Interviewer: What surface does this minibinder cover?

Designer: A mostly helical face of an OmpR/PhoB-type domain-containing protein from Chloroflexota, where arginines lie among hydrophobic side chains. Every structure and binding effect here comes from computation, not experiment.

Interviewer: The target reads: MTKVNAENALSLNHDLFQIQFKGKPLDLTPREYDLLAVLIQETQRVVGRAELLRRVWGDGKALVRVVDTYICRLRAKLQDAGHPGISVARKRGYRLIATKDEP

The 94-residue starting binder reads: DLRRELREAIDGLDLSPALKRDFRDLLFGYGRLLREIFGDNEEDVREFAEATAAVIAEEAGKRDDPDFAAAARRVVRLFERAVIDDDFEAFFAQ

Predicted complex (target, then binder):
Amino acid sequence: MTKVNAENALSLNHDLFQIQFKGKPLDLTPREYDLLAVLIQETQRVVGRAELLRRVWGDGKALVRVVDTYICRLRAKLQDAGHPGISVARKRGYRLIATKDEP
Amino acid sequence: DLRRELREAIDGLDLSPALKRDFRDLLFGYGRLLREIFGDNEEDVREFAEATAAVIAEEAGKRDDPDFAAAARRVVRLFERAVIDDDFEAFFAQ
Repeated sequence: MTKVNAENALSLNHDLFQIQFKGKPLDLTPREYDLLAVLIQETQRVVGRAELLRRVWGDGKALVRVVDTYICRLRAKLQDAGHPGISVARKRGYRLIATKDEP
Repeated sequence: DLRRELREAIDGLDLSPALKRDFRDLLFGYGRLLREIFGDNEEDVREFAEATAAVIAEEAGKRDDPDFAAAARRVVRLFERAVIDDDFEAFFAQ
């Protein structure tokens, strides 16, 4: 199933565990895929670190700052692909930056 | 200098070349983003450093290797010093 979000121009295929920007697959690790998938679902709000940790790493004992490490890596991959990336709401969390998808 | 020490420490890790590149990019290439995340909070920097050492060990498949864990911790302590001691701004300038 493929989902395109007009605010961030990303298409997600859950069957292939693949996310594309402008038709080109992003080279994501499993954790990077899971993290970006959450951000795609939540484009209308800032998502906090604790929520991201729980939704991607589960209710285990992973350090909450692991989210920051993966956000940095994910943002770099998005920007290398031409996407504007992820905005930081300092002390609150993260949100995908909106973009216009040209047909 | 601190930049050379950090680069040498990363290069000395028992990691694939691809992972070494990823962690060099993280620790050298995104300092301005990391400043946005931490602000001036030294405890946040220390927590990030600890988490990053755990990520390095996990990505390498060496979580249970104490010698590797010590090497990874040395890398992140060098990064922590650079961020806190403020010479890193010139370091990330492009």

Each design alters the parent, the best binder so far. Binder Asp44 forms a salt bridge with target Arg65, while binder Glu59 pairs with target Arg73 and hydrogen-bonds to Tyr70. Which way does affinity move with Asp44Trp and Glu59Asp?

Designer: Sharply downward in the prediction, with no reliable binding pose. Tryptophan removes a charge and aspartate shortens the acid's reach; either could be responsible.

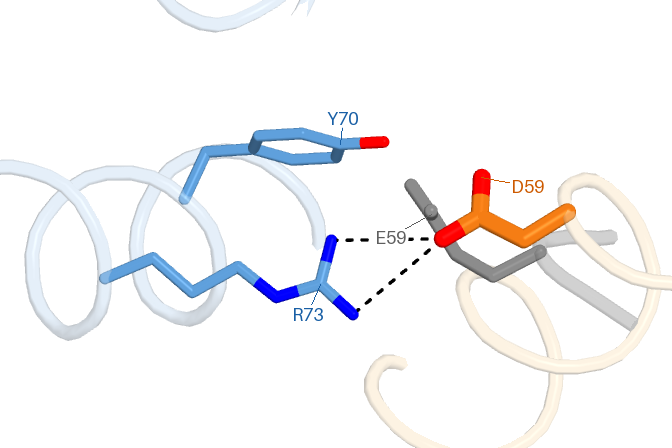
Glu59Asp is shown with the old side chain gray, the new one orange, and target Tyr70 and Arg73 blue. These views use one predicted model apiece and draw its polar contacts as dashes; the discussion ignores those that don't recur across predictions.

Interviewer: Binder Leu33 rests against target Cys72 and Arg75. True or false: with Leu33Met and Asp44Ala, the design binds less well than the parent.

Designer: True, predicted binding is far weaker, and the pose is uncertain. Flexible methionine may fit poorly, or the lost charge beside target Arg65 may matter.

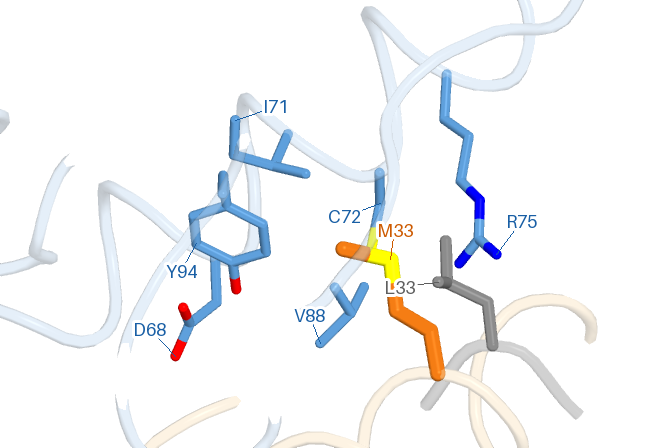
Leu33Met appears with target Cys72, Arg75 and Val88.

Interviewer: Binder Phe38, in the third helix, only grazes target Arg90. Is Phe38Leu a gain-of-affinity substitution?

Designer: Yes, predicted affinity improves, and this becomes the parent. Leucine just brushes target Arg65, while binder Glu59 now also packs against target Arg73. The smaller side chain may let the helices settle, since its own contacts explain little.

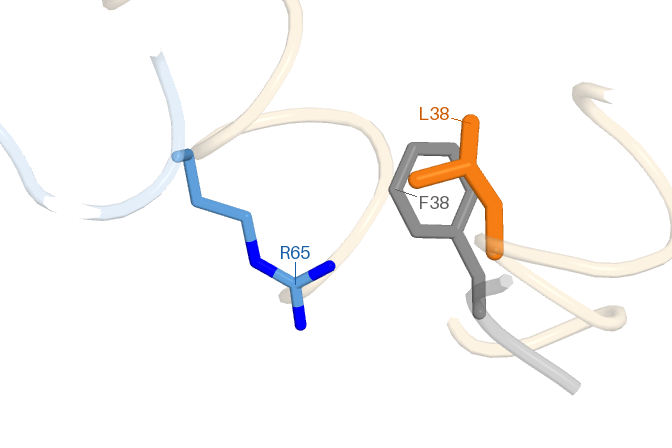
Phe38Leu is drawn with target Arg65.

Interviewer: Binder Ala51, in the fourth helix, nestles among target Leu63, Arg65 and Val66. Does the Ala51Gly variant lose affinity?

Designer: Yes, modelled affinity falls. Glycine only skims target Val66 and Thr69. Losing the methyl group probably costs packing and loosens the helix.

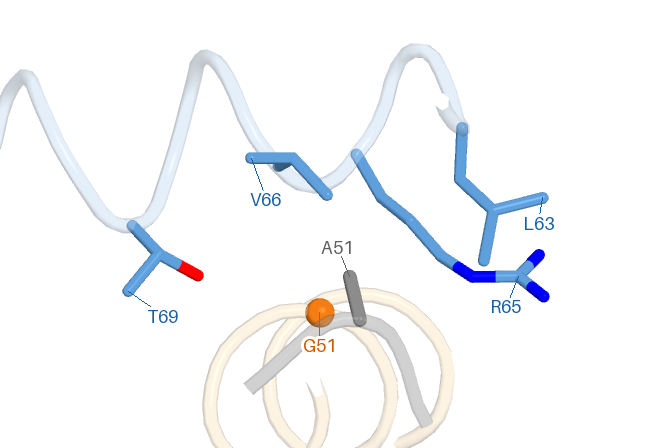
Ala51Gly is shown with target Leu63, Arg65, Val66 and Thr69.

Interviewer: Glu59Arg replaces the partner of target Tyr70 and Arg73. Where does affinity go?

Designer: Far downward, as computed, and no dependable complex emerges. A positive charge facing target Arg73 probably turns attraction into repulsion.

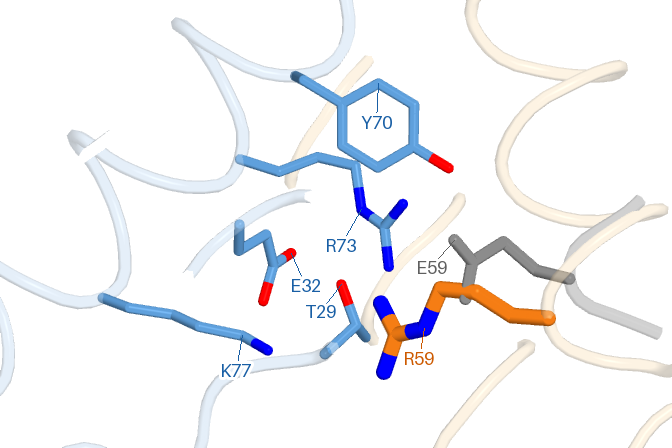
Glu59Arg is overlaid on the parent's pose near target Tyr70 and Arg73.

Interviewer: Binder Leu26 touches target Cys72, and binder Glu36 pairs with target Arg75 and touches Val88. True or false: Leu26Phe, Glu36Leu and Glu59Val together weaken binding.

Designer: True, the predicted loss is large, with no trustworthy pose. Removing both acids sacrifices their salt bridges, though the added ring could also contribute.

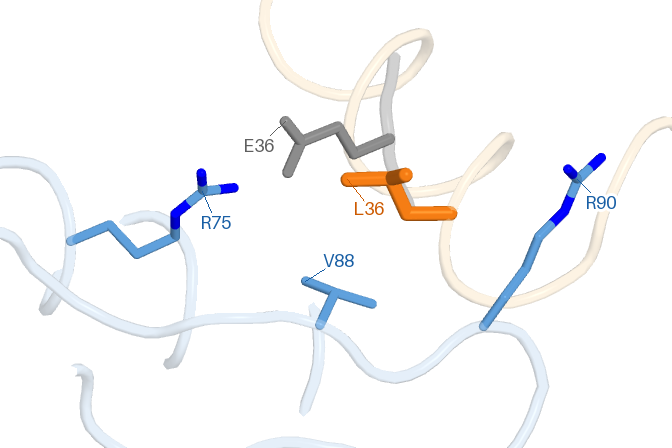
Glu36Leu appears with target Arg75, Val88 and Arg90.

Interviewer: Binder Leu19 and Phe23, in the second helix, lightly touch target Arg73. Do Leu19Asp, Phe23Gln and Glu59Ser bring a gain in affinity?

Designer: No, they greatly reduce expected affinity and leave the placement unclear. Serine cannot replace the salt bridge, and the other polar residues may disturb the binder's own packing.

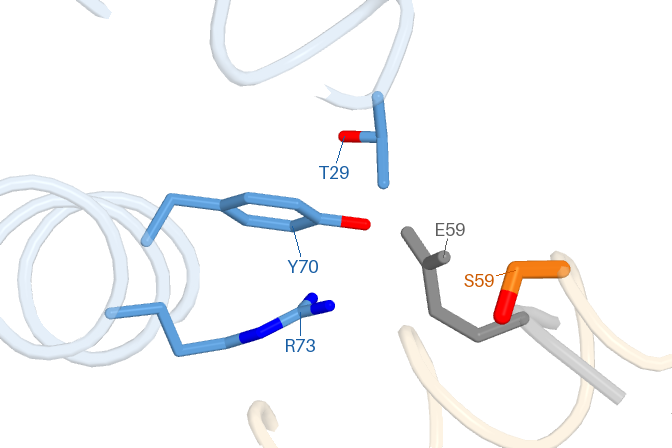
Glu59Ser is laid onto the parent's pose beside target Tyr70 and Arg73.

Interviewer: Binder Tyr30 leans on target Ala76. Does a variant with Phe23Tyr, Tyr30Trp and Ala51Glu lose affinity?

Designer: Yes, heavily in the prediction, without a convincing pose. Glutamate may be too big for alanine's niche despite nearby target Arg65, but the larger aromatics are suspects too.

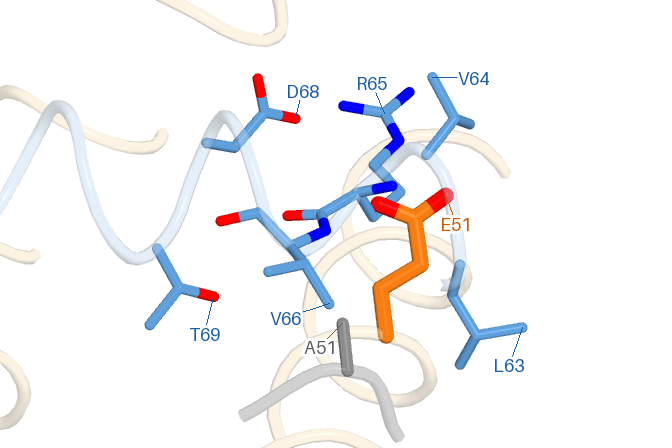
Ala51Glu is overlaid on the parent's pose among target Leu63, Arg65 and Val66.

Interviewer: Binder Asp22 forms a salt bridge with target Arg73, and binder Leu34 touches target Cys72. Which way does affinity move with Asp22Val, Leu34Phe and Leu38Phe?

Designer: Steeply downward, as modelled, with the pose unresolved. This removes a salt bridge, adds bulk and undoes the earlier gain, so the cause cannot be isolated.

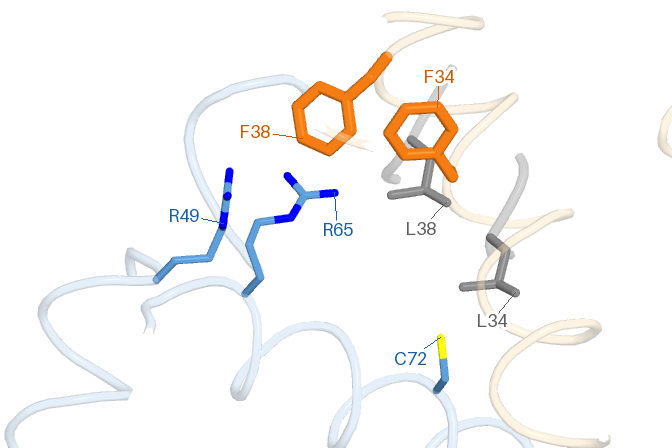
Leu38Phe and Leu34Phe appear with target Arg49, Arg65 and Cys72.

Interviewer: Phe23Asp, Glu36Trp and Glu59Thr alter residues facing target Arg73 and Arg75. True or false: this binds less well than the parent.

Designer: True, far less well by prediction, and no reliable arrangement appears. Both glutamate salt bridges are forfeited, and the new aspartate apparently cannot compensate.

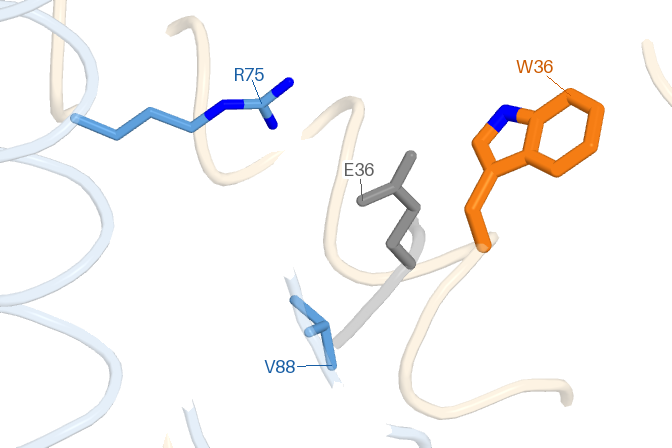
Glu36Trp is laid onto the parent's pose beside target Arg75 and Val88.

Interviewer: Binder Val55 sits against target Val66, Thr69 and Tyr70. Is Leu33Tyr with Ala51Gln and Val55Met a gain-of-affinity combination?

Designer: No, computed affinity drops greatly, and the pose is doubtful. Longer side chains at binder positions 51 and 55 may push the fourth helix away; tyrosine's share is unknown.

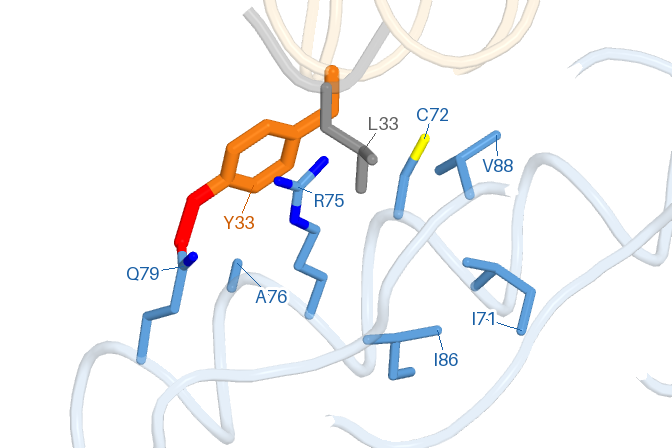
Leu33Tyr is shown with target Ile71, Cys72 and Arg75.

Interviewer: Phe23Met, Ala51Leu and Glu59Ile change neighbours of target Arg73 and Val66. Does that variant lose affinity?

Designer: Yes, the expected loss is large, with no settled pose. Leucine may overfill alanine's space, and isoleucine cannot form a salt bridge.

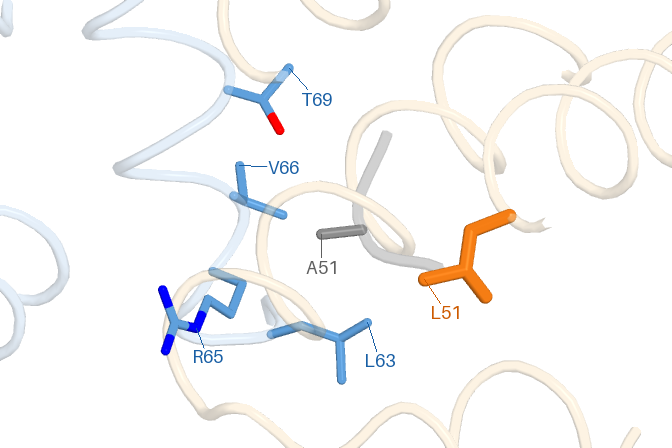
Ala51Leu is overlaid on the parent's pose among target Leu63, Arg65 and Val66.

Interviewer: Binder Phe48 lies against target Asp68 and Thr69, and binder Glu50 against target Leu63. Where does affinity go with Asp44Arg, Phe48Trp and Glu50Lys?

Designer: Far downward in the prediction, leaving no credible complex. Turning acids into bases probably suits this arginine-rich face poorly, and tryptophan may crowd it.

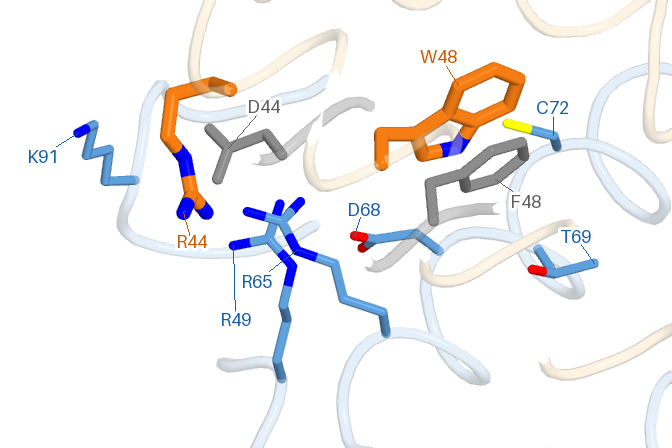
Phe48Trp and Asp44Arg are laid onto the parent's pose near target Arg65, Asp68 and Thr69.

Interviewer: Binder Asp25 makes no lasting target contact. True or false: Asp25Glu, Leu33Tyr and Glu59Pro weaken binding.

Designer: True, modelled binding is much weaker, with an uncertain pose. Proline removes the acid facing target Arg73 and may distort the helix. Again, tyrosine cannot be judged separately.

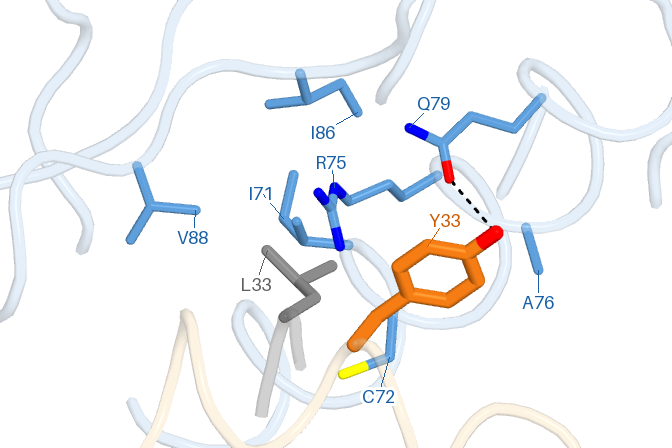
Leu33Tyr appears with target Cys72, Arg75, Ile86 and Val88.

Interviewer: Tyr30Gln changes the residue on target Ala76, and Leu33Phe the one on target Cys72 and Arg75. Is this pair a gain in affinity?

Designer: Yes, predicted affinity improves, and both are carried forward. Phenylalanine keeps leucine's contacts and adds target Ile71, Ile86, Ser87, Val88 and Tyr94. Glutamine hydrogen-bonds to target Arg75, which loses its salt bridge with binder Glu36. The ring plausibly fills a hydrophobic patch between the target's helix and strands, though neither substitution is tested alone.

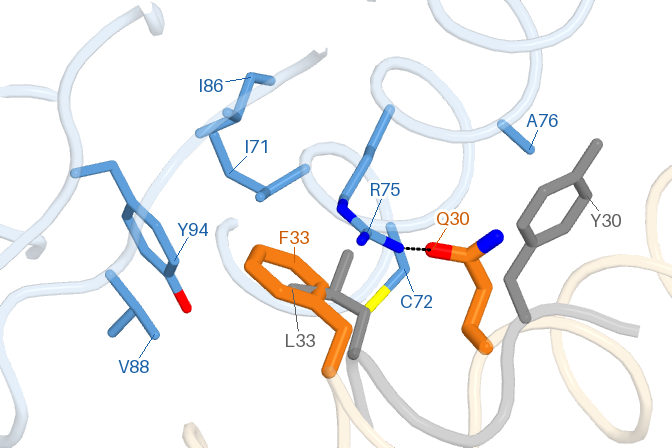
Leu33Phe and Tyr30Gln are drawn with target Ile71, Arg75, Val88 and Tyr94.

Interviewer: Gln30Phe and Phe33Gly replace those same residues, and Glu5Ala changes one with no stable target contact. Does this variant lose affinity?

Designer: Yes, computed affinity falls. Glycine offers only a backbone hydrogen bond to target Arg75, and neither other new residue holds a target contact. Binder Glu36 regains its salt bridge, but that probably cannot offset the missing ring and glutamine.

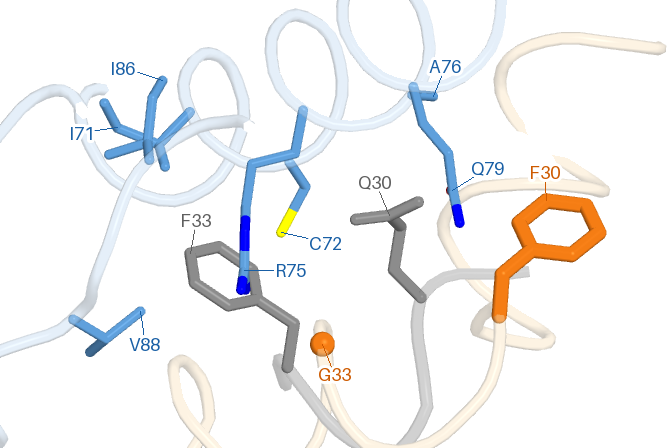
Phe33Gly and Gln30Phe appear with target Cys72, Arg75 and Ala76.

Interviewer: Binder Asp44 still pairs with target Arg65, binder Phe48 touches target Asp68 and Thr69, and the binder's loop residue Asp65 has no regular target partner. Which way does affinity move with Asp44Ala, Phe48Tyr and Asp65Ser?

Designer: Upward, as predicted, giving a new parent. Tyrosine keeps the ring's contacts and adds target Cys72, while alanine merely grazes target Arg65. Binder Gln30 also reaches target Cys72, and binder Leu26 shifts to target Thr69. Better packing may outweigh the lost salt bridge, but the credit cannot be divided. Asp44Ala fares very differently alongside Leu33Met, so its context seems to matter.

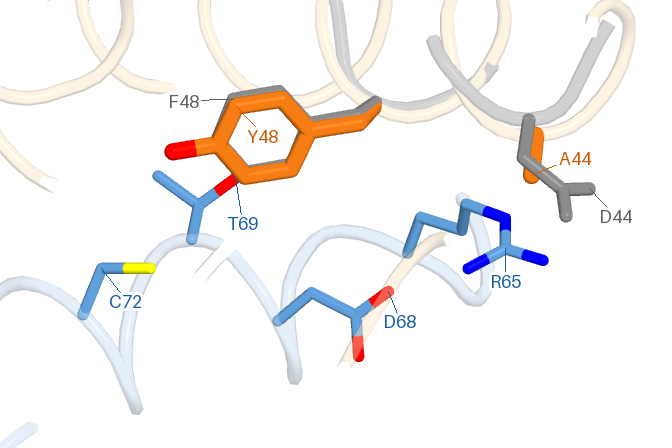
Phe48Tyr and Asp44Ala are shown with target Arg65, Asp68, Thr69 and Cys72.

Interviewer: Binder Glu47 forms a salt bridge with target Arg65, beside alanine's niche at target Leu63 and Val66. True or false: with Glu47Asp and Ala51Tyr, the design binds less well than the parent.

Designer: True, predicted binding is far weaker. Aspartate keeps the salt bridge, and tyrosine touches target Leu63 and Arg65, but binder positions 51 and 55 both lose target Val66. The bulky ring probably props the helix away, although the shorter acid may contribute.

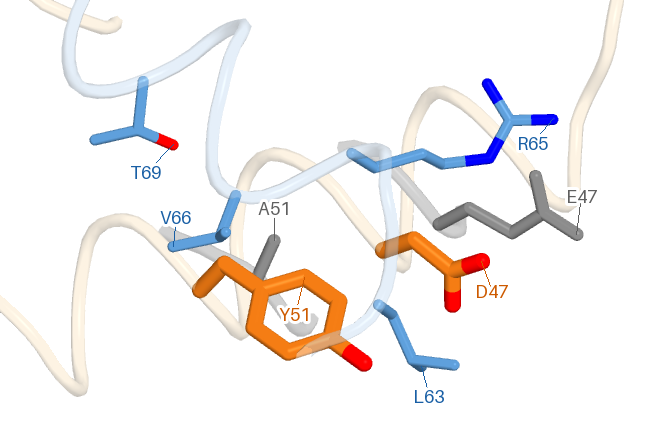
Ala51Tyr and Glu47Asp appear with target Leu63, Arg65 and Val66.

Interviewer: Which design is best overall?

Designer: The one carrying Tyr30Gln, Leu33Phe, Phe38Leu, Asp44Ala, Phe48Tyr and Asp65Ser. It is predicted to bind far better than the start, with a confidently modelled interface.

Its sequence is: DLRRELREAIDGLDLSPALKRDFRDLLFGQGRFLREILGDNEEAVREYAEATAAVIAEEAGKRDSPDFAAAARRVVRLFERAVIDDDFEAFFAQ

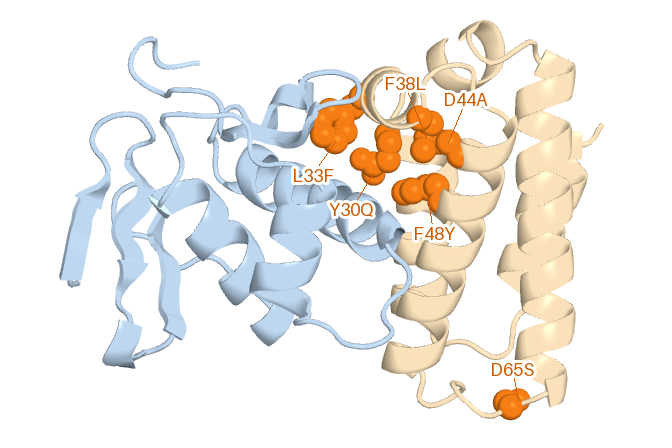
The whole final complex shows the target in pale blue, the binder in pale orange and side chains changed from the start as orange spheres.

Interviewer: What does this target want from a binder?

Designer: The predictions favor close packing flanked by acids. On the binder, Phe33 and Ile37 cover the patch around target Val88, Gln30 and Tyr48 meet target Cys72, and Thr52 hydrogen-bonds to target Thr69. Compact binder Ala51 and Val55 fit against target Val66, and leucine is preferred to phenylalanine at binder position 38. Binder Asp22 and Glu59 pair with target Arg73, and binder Glu47 with target Arg65, while the acid at binder position 44 can be spared in the final context.

They disfavor a positive charge at binder position 59 and glycine at 51. Every other replacement of Glu59, every larger residue at 51 and glycine at 33 also accompany weaker predicted binding, though always alongside other substitutions.